# Fitting a nanobody to a GrpB family protein

The target is a GrpB family protein from Mammaliicoccus, possibly a single domain of it.

Target sequence: MEVRLSDFDKDWRNMYLEECKIIKSILEDEVISFEHFGSTSIEGMKAKPVIDMMVIVKNIEKIDLFNDEFLSKGYDLAGEWGIKGRRLIRKGGINRTHHIHIYEQSNPER

The binder is a 119-residue nanobody, numbered sequentially along its chain rather than by an antibody scheme.

Starting sequence: QVQLQESGGGLVQSGGSLRLSCAASRNISGFSVFGWYRQAPGNQRELVASITSKDRTSYVDSVKGRFTISRDIAENTVYLQMNSLNPEDTAVYYCKGVERKRNYNIRYWGKGTQVTVSS

Computed backbone of the complex, before any changes:
Amino acid sequence: MEVRLSDFDKDWRNMYLEECKIIKSILEDEVISFEHFGSTSIEGMKAKPVIDMMVIVKNIEKIDLFNDEFLSKGYDLAGEWGIKGRRLIRKGGINRTHHIHIYEQSNPER
Amino acid sequence: QVQLQESGGGLVQSGGSLRLSCAASRNISGFSVFGWYRQAPGNQRELVASITSKDRTSYVDSVKGRFTISRDIAENTVYLQMNSLNPEDTAVYYCKGVERKRNYNIRYWGKGTQVTVSS
């Protein structure tokens, strides 16, 4: 399958910010910080149209209590998906819009 | 399939103590986290305490200093020690456990135990 690059979309930053609000509404005080990264965080750059974002939390195992809330908002839960101590959650199904990487602040893999 | 069964609820006077137990039907070492929730009539169920596989604990502000969550892996049981109870603690208390699988988590709920605190 050929990877497609899209022109910079001003809405990628807004999509990131909107997603932060949703995740904060679920995780509340567990969230320490959010970070937008990857190609969609760079103005003017051609990029895959998937928002990569990082969520830093206080206690990664506690996040597992919120699985139903994430599912109810349409997220796909992928667990660690190869990185110890990460939670990977995704949005958009086959038309993926977001990859959300959740880490504890002390995790060396972040 | 895991079953969680709460016990230890009952009627207690204000200022009293209760210890709730959440007994699992098999080994709990594969669970990443347990939570105690409560639901008073007309309210949404709220998380009041949690404990992770590394024994890290968390509490809602209204119970800090009064409630203690713990677990005993040998007994396959999670506890909630509730001290200095007041009538606002009256609720059905539920135990929730999350078992981590390779690509997903499985959640289990107990059926609840009633705690009633009289003034």

The target's site centres on a helical face carrying E61, K62, D64, L65 and D68, bordered by loop residues K58, N59, E80 and W81, and by R87 and E104. The binder's CDR1 and CDR2 gather around E61, while CDR3 reaches from L65 to W81.

Every structure and outcome here comes from computation, with nothing measured. Each trial makes replacements in the incumbent, the best design so far, and is compared with it.

## The rim of the site

Trial 1. If R100N and N103Y were the only differences from the incumbent, would predicted binding remain the same?

Prediction: Yes, roughly. The binder's R100 forms a salt bridge with target E61 but also lies near positive R87. Neutral asparagine gives up both the attraction and the repulsion, which may offset each other. Y103 rests against target W81, as N103 does. The starting design stays.

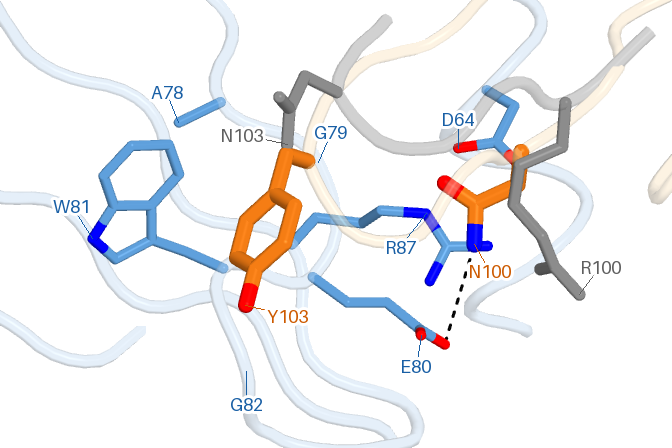
R100N and N103Y near target E80, W81 and R87, with old side chains gray, new ones orange and target residues blue. Only one of the repeated predictions is pictured each time, with dashes for its possible hydrogen bonds; the text follows the consensus of the predictions, so the two can differ.

Trial 2. Up, down or flat: how do R56L and S58P affect modelled binding?

Prediction: Down, sharply, with no reliable placement on the target. In CDR2, R56 hydrogen-bonds to the backbone of target K58 and pairs with E104, while S58 hydrogen-bonds to K62. Neither new side chain can make such bonds, and proline may distort the backbone. Either replacement could be responsible.

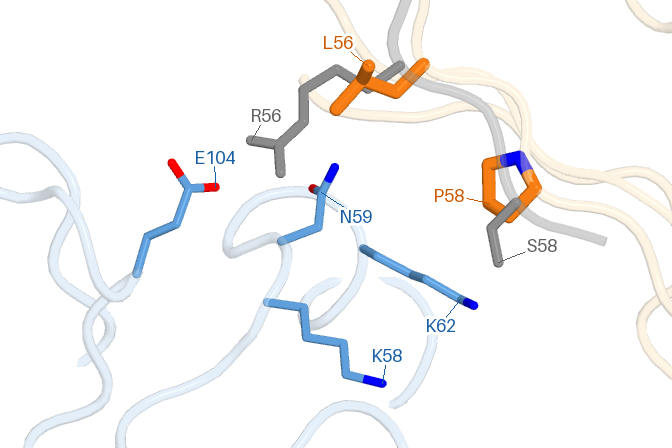
R56L and S58P beside target K58, N59, K62 and E104.

Trial 3. Which direction does predicted affinity move with N103Y alone?

Prediction: Steeply downward. The binder's N103 lies against target W81, and this variant finds no convincing pose. The same tyrosine is tolerated alongside R100N, so its effect seems to depend on the rest of CDR3, in a way the contacts do not explain.

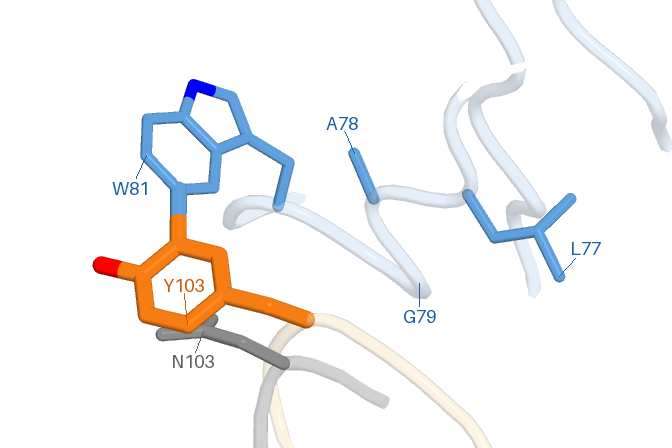
N103Y near target L77, A78, G79 and W81.

Trial 4. With G35F and S58N as the only differences, would computed binding hold steady?

Prediction: No, it would fall greatly, and the binder's position becomes uncertain. Its G35 just grazes target L65, where a phenyl ring may not fit. Asparagine at 58 could still accept a hydrogen bond from target K62, though with different geometry. The effects cannot be separated.

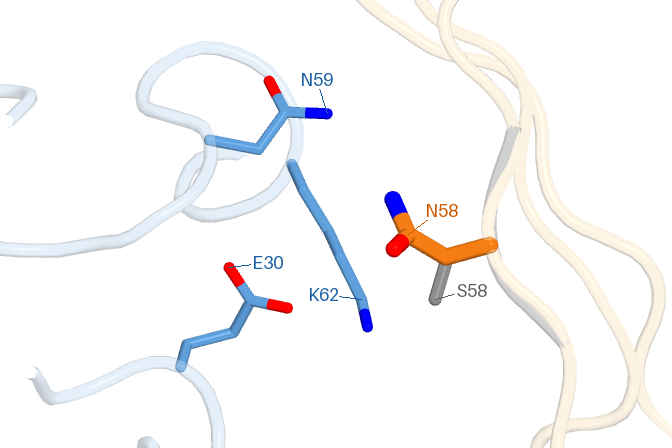
S58N, laid onto the incumbent's pose, near target E30, N59 and K62.

## The face around E61 and L65

Trial 5. Up, down or flat: what does T52G do to predicted binding?

Prediction: Up. Threonine in the binder's CDR2 presses against target E61, whereas glycine hardly reaches it. Elsewhere, framework Y37 gains a hydrogen bond to the backbone of target L65, and R100 loses its salt bridge to E61. Removing a branched side chain may let the binder settle better against the helix. T52G is carried forward in the new incumbent.

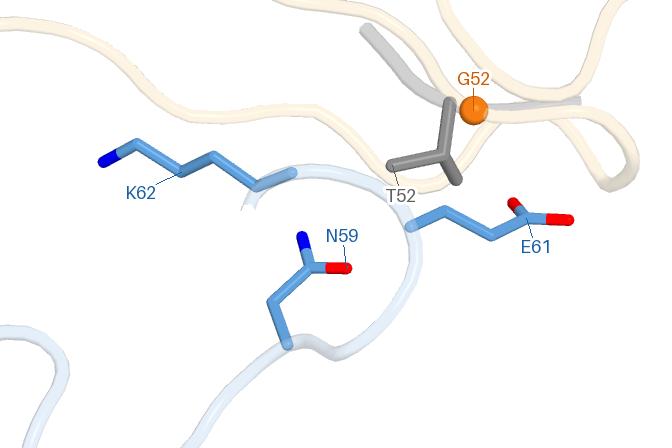
T52G beside target N59, E61 and K62.

Trial 6. Which way does modelled affinity move with G35L?

Prediction: Far downward, with no dependable pose. Leucine might seem a natural partner for target L65, which the binder's G35 only brushes. Together with the earlier phenylalanine variant, however, this suggests there is no room for a large side chain.

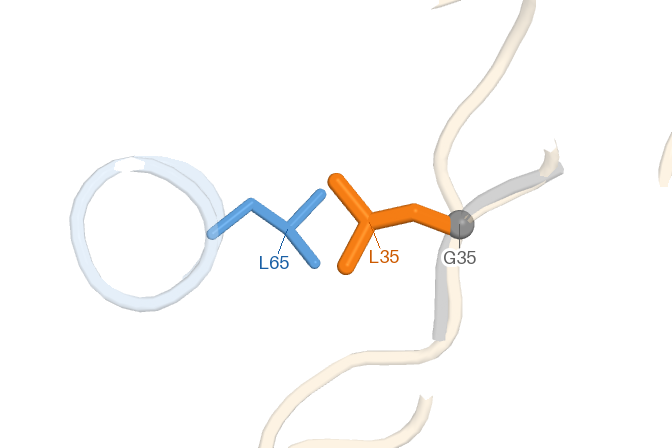
G35L, laid onto the incumbent's pose, next to target L65.

Trial 7. If S50K were the only difference, would predicted binding remain the same?

Prediction: No, it would decrease greatly, and no clear complex emerges. The binder's small S50 sits at the edge of contact with target K62 and L65. Lysine probably crowds this spot while bringing positive charge near another lysine.

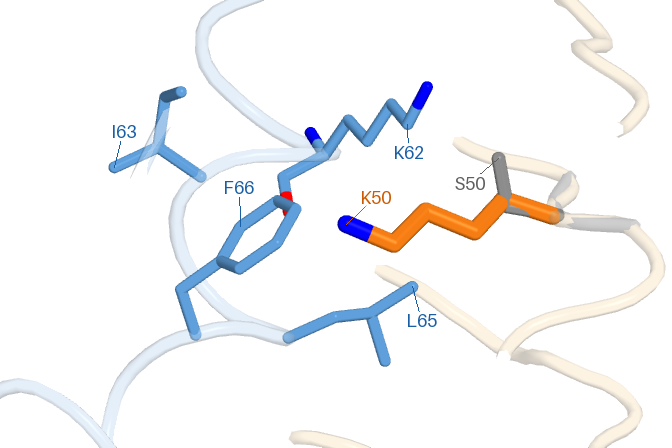
S50K, laid onto the incumbent's pose, near target K62, L65 and F66.

Trial 8. Up, down or flat: how do V33Y and N103I affect computed binding?

Prediction: Down by a wide margin, without a trustworthy pose. The binder's V33 nestles against target E61 and L65, where tyrosine may be too large. Isoleucine removes the polar amide beside target W81. Neither replacement can be singled out.

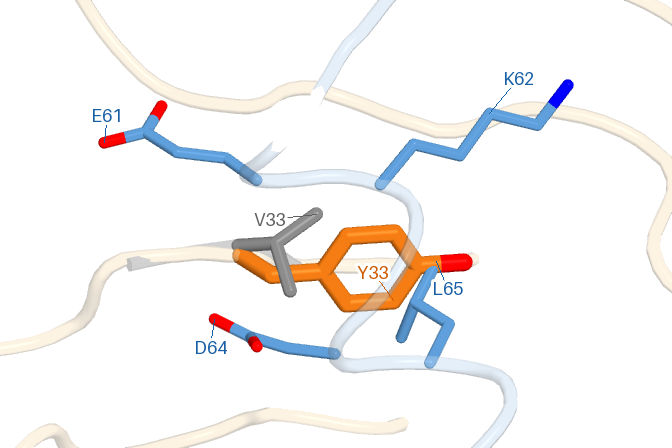
V33Y, laid onto the incumbent's pose, among target E61, K62, D64 and L65.

Trial 9. Which direction does predicted affinity take with S32R?

Prediction: Strongly downward, and the binder has no settled position. Its S32 touches target E61 and hydrogen-bonds to D64. Arginine complements those acids in charge, but may be too long to keep serine's close fit, and target R87 is nearby.

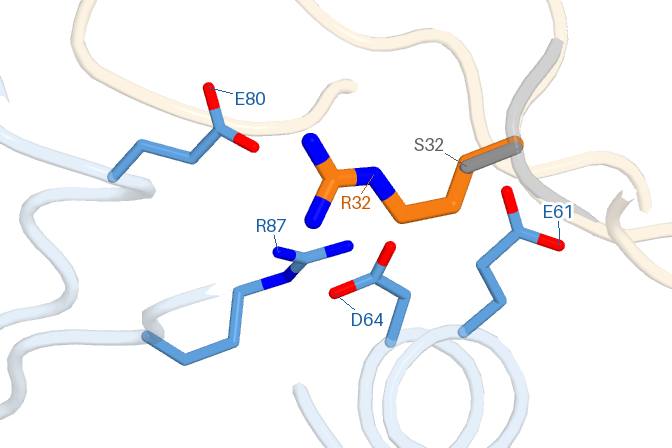
S32R, laid onto the incumbent's pose, near target E61, D64 and R87.

Trial 10. Would modelled binding stay the same with G52L as the only change?

Prediction: No, it would drop heavily. Leucine contacts target N59, E61 and K62, far more than glycine reaches. But the binder's R56 trades its hydrogen bond to the K58 backbone for one to N59, and S58 stops resting on K62. The added bulk appears to displace useful neighbours.

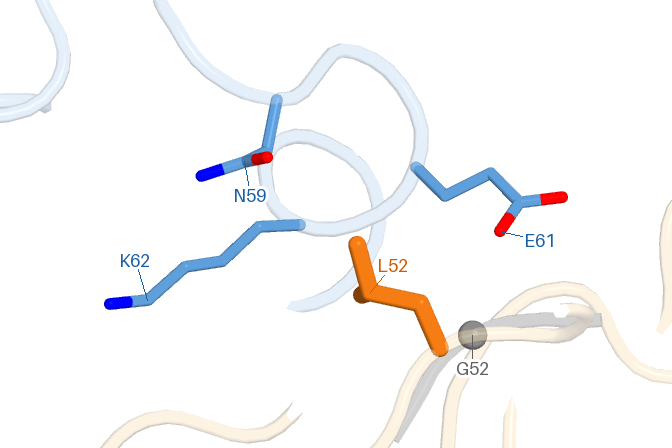
G52L against target N59, E61 and K62.

Trial 11. Up, down or flat: what do S32Q and F34D do to predicted binding?

Prediction: Down, severely, leaving no credible pose. Glutamine lengthens the side chain that hydrogen-bonds to target D64. The binder's F34 scarcely meets target L65 and probably supports the nanobody's core, where aspartate would be costly. Either could account for the loss.

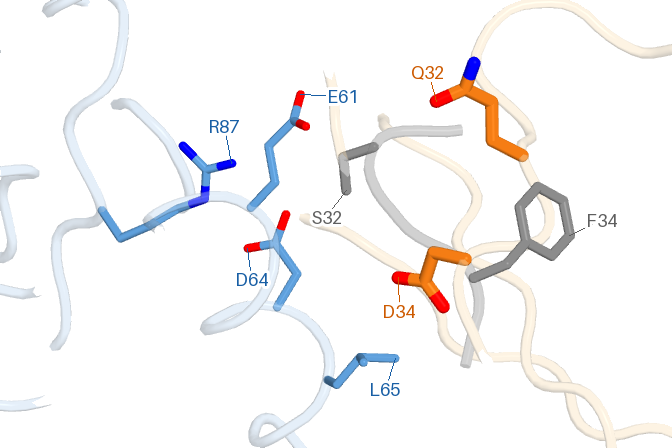
S32Q and F34D, laid onto the incumbent's pose, near target E61, D64 and L65.

## The outer loop contacts

Trial 12. Which way does computed affinity go with N103M?

Prediction: Far downward, with no reliable docking. Methionine could in principle lie against target W81, as the binder's N103 does. Asparagine may help shape CDR3 while R100 is present, but the contacts do not settle the cause.

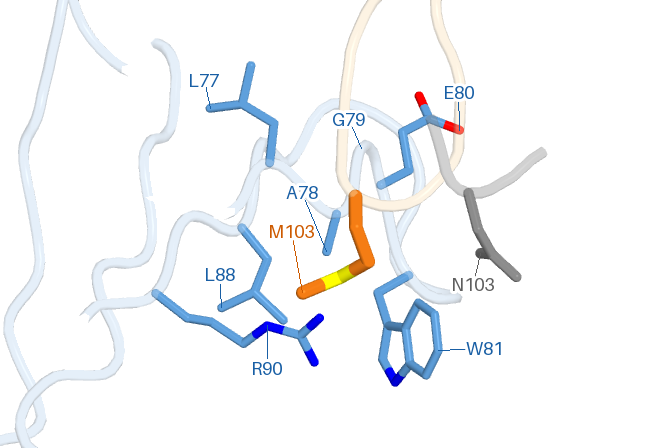
N103M, laid onto the incumbent's pose, near target L77, A78 and W81.

Trial 13. If R56F were the only difference, would predicted binding be unchanged?

Prediction: No, it would be much weaker. Phenylalanine keeps arginine's contact with target N59 but loses the hydrogen bond to the K58 backbone and the salt bridge to E104. The binder's R100 also loses contact with target E80. As the leucine variant suggests too, hydrophobic bulk seems a poor substitute for arginine's polar tip.

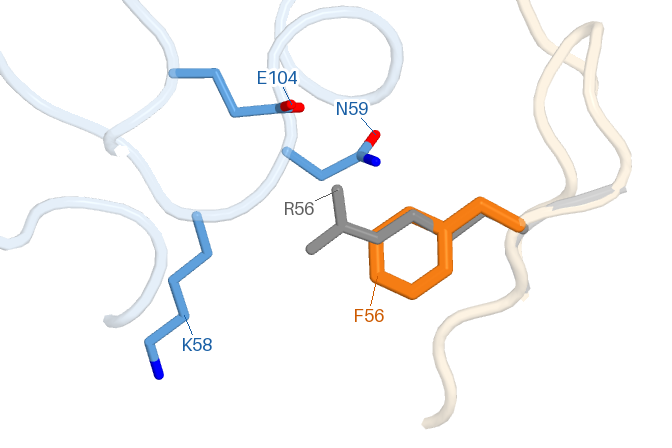
R56F beside target K58, N59 and E104.

Trial 14. Up, down or flat: how does R102W affect modelled binding?

Prediction: Down, substantially. In CDR3, R102 only skims target E80 and W81. Tryptophan skims these and A78 without packing firmly, while the binder's S32 loses contact with E61. Losing a positive charge near E80 may matter, but such light contacts explain little.

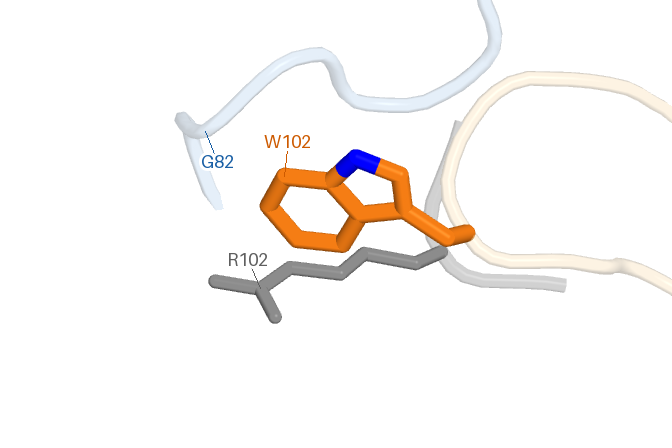
R102W near target G82.

Trial 15. Which direction does predicted affinity move with K54G?

Prediction: Downward, though less steeply than in the preceding trial. Lysine and glycine at this CDR2 position both make only marginal contact with target E61. The binder's S32 slips off E61 and R100 off E80, so the cost may be indirect, through a looser loop or less positive charge facing an acidic surface.

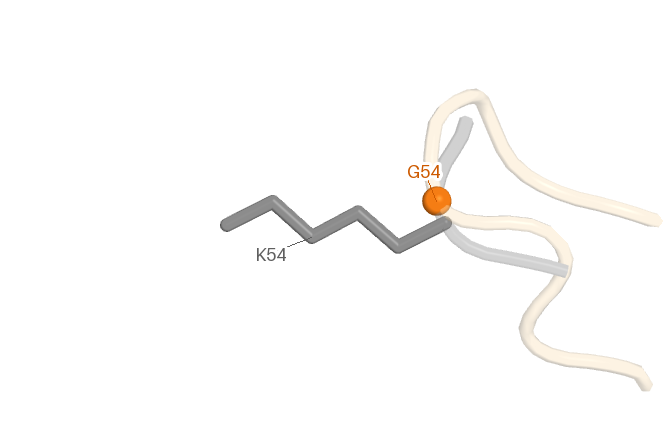
K54G, with no target residue close enough to be drawn.

## Along the helix

Trial 16. With G52Y as the only difference, would computed binding remain the same?

Prediction: No, it would decrease greatly, and no firm pose is found. Tyrosine puts a large ring where the binder's glycine leaves space beside target E61. Threonine, leucine and tyrosine all fare worse than glycine, suggesting that the space itself is useful.

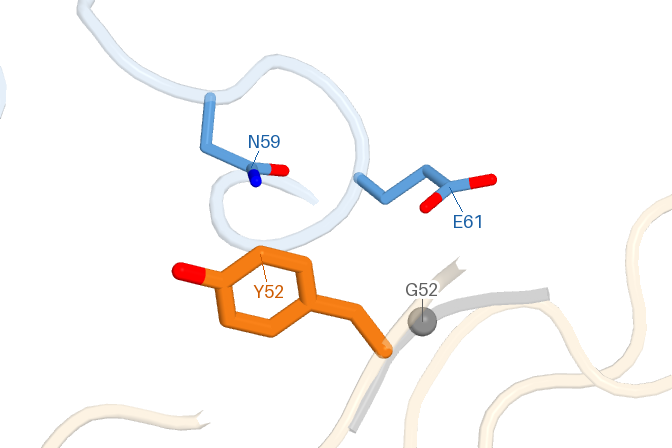
G52Y beside target N59 and E61.

Trial 17. Up, down or flat: how does S53R affect predicted binding?

Prediction: Down, by a lot. The binder's S53 hydrogen-bonds to target E61 through both backbone and side chain. Arginine keeps the backbone bond and leans on E61, but loses the other bond and forms no salt bridge. S32 also loses its E61 contact. A short, well-placed hydroxyl seems worth more here than opposite charge.

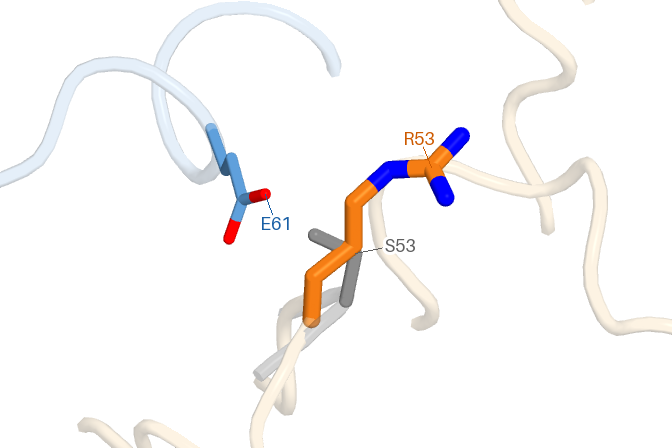
S53R next to target E61.

Trial 18. Which way does modelled affinity move with V33L and S58T?

Prediction: Sharply downward, with no well-defined complex. Leucine enlarges the binder's contact residue at target E61 and L65, and threonine adds a methyl beside the hydroxyl that bonds to K62. Such conservative changes may still upset a tight fit, though which one matters is unresolved.

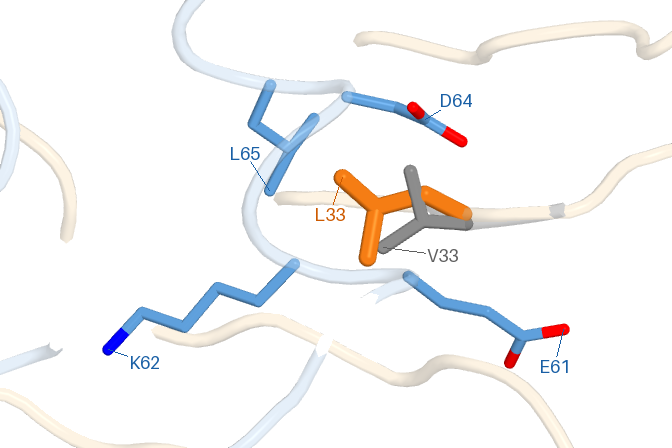
V33L, laid onto the incumbent's pose, among target E61, K62, D64 and L65.

Trial 19. If S58D and R107S were the only differences, would predicted binding remain the same?

Prediction: No, it would increase. The binder's D58 turns serine's hydrogen bond with target K62 into a salt bridge, despite sitting near negative E30. In CDR3, S107 gives up arginine's packing and salt bridge with target D68 and hydrogen-bonds to N67 instead. The new charge pair is a plausible benefit, but neither replacement is tested alone. Both are carried forward.

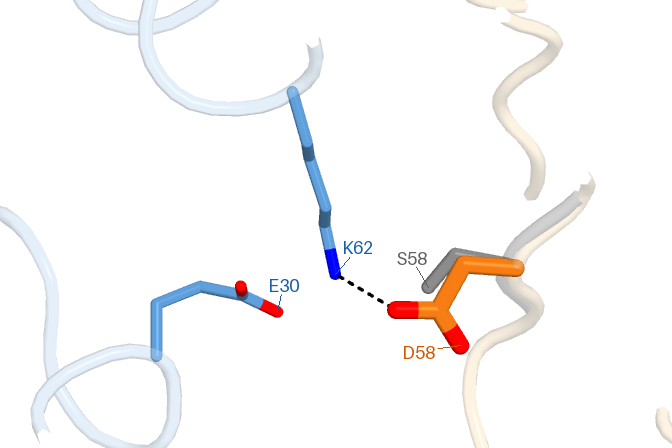
S58D near target E30 and K62.

## The whole interface

The best design overall carries T52G, S58D and R107S. Its predicted binding is far better than the starting design's, with moderate confidence in the modelled interface.

Final sequence: QVQLQESGGGLVQSGGSLRLSCAASRNISGFSVFGWYRQAPGNQRELVASIGSKDRTDYVDSVKGRFTISRDIAENTVYLQMNSLNPEDTAVYYCKGVERKRNYNISYWGKGTQVTVSS

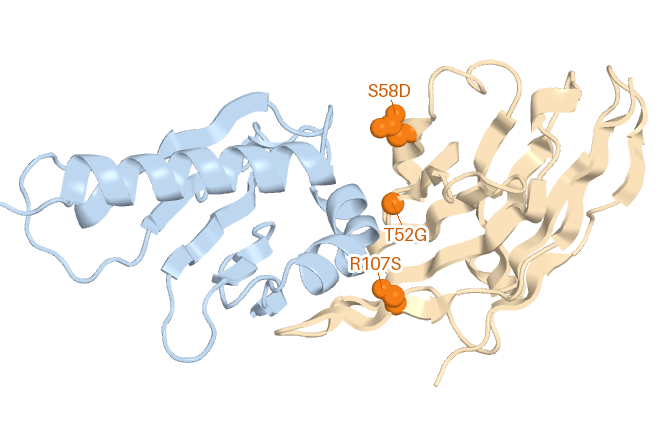
The final complex, with the target pale blue, the binder pale orange and side chains that differ from the start as orange spheres.

The predictions favor a binder that fits closely against the target's helix. Small polar S32 and S53 supply hydrogen bonds to target D64 and E61. Binder V33, L47 and V98 cover target L65, while Y37 and K96 bond to its backbone. Farther along, K96 and W109 engage target D68.

At the rim, they favor polar and charged partners: binder R56 for target E104 and the K58 backbone, and R100 for E80, with N103 resting on W81. Aspartate at 58 facing target K62 and serine at 107 facing N67 are supported as a pair.

Above all, the predictions favor glycine at binder position 52 and disfavor large side chains at 32, 35, 50, 52 and 53, even arginine facing an acid. They also argue against stripping K54 of its side chain, or making lone hydrophobic replacements at 56, 102 or 103.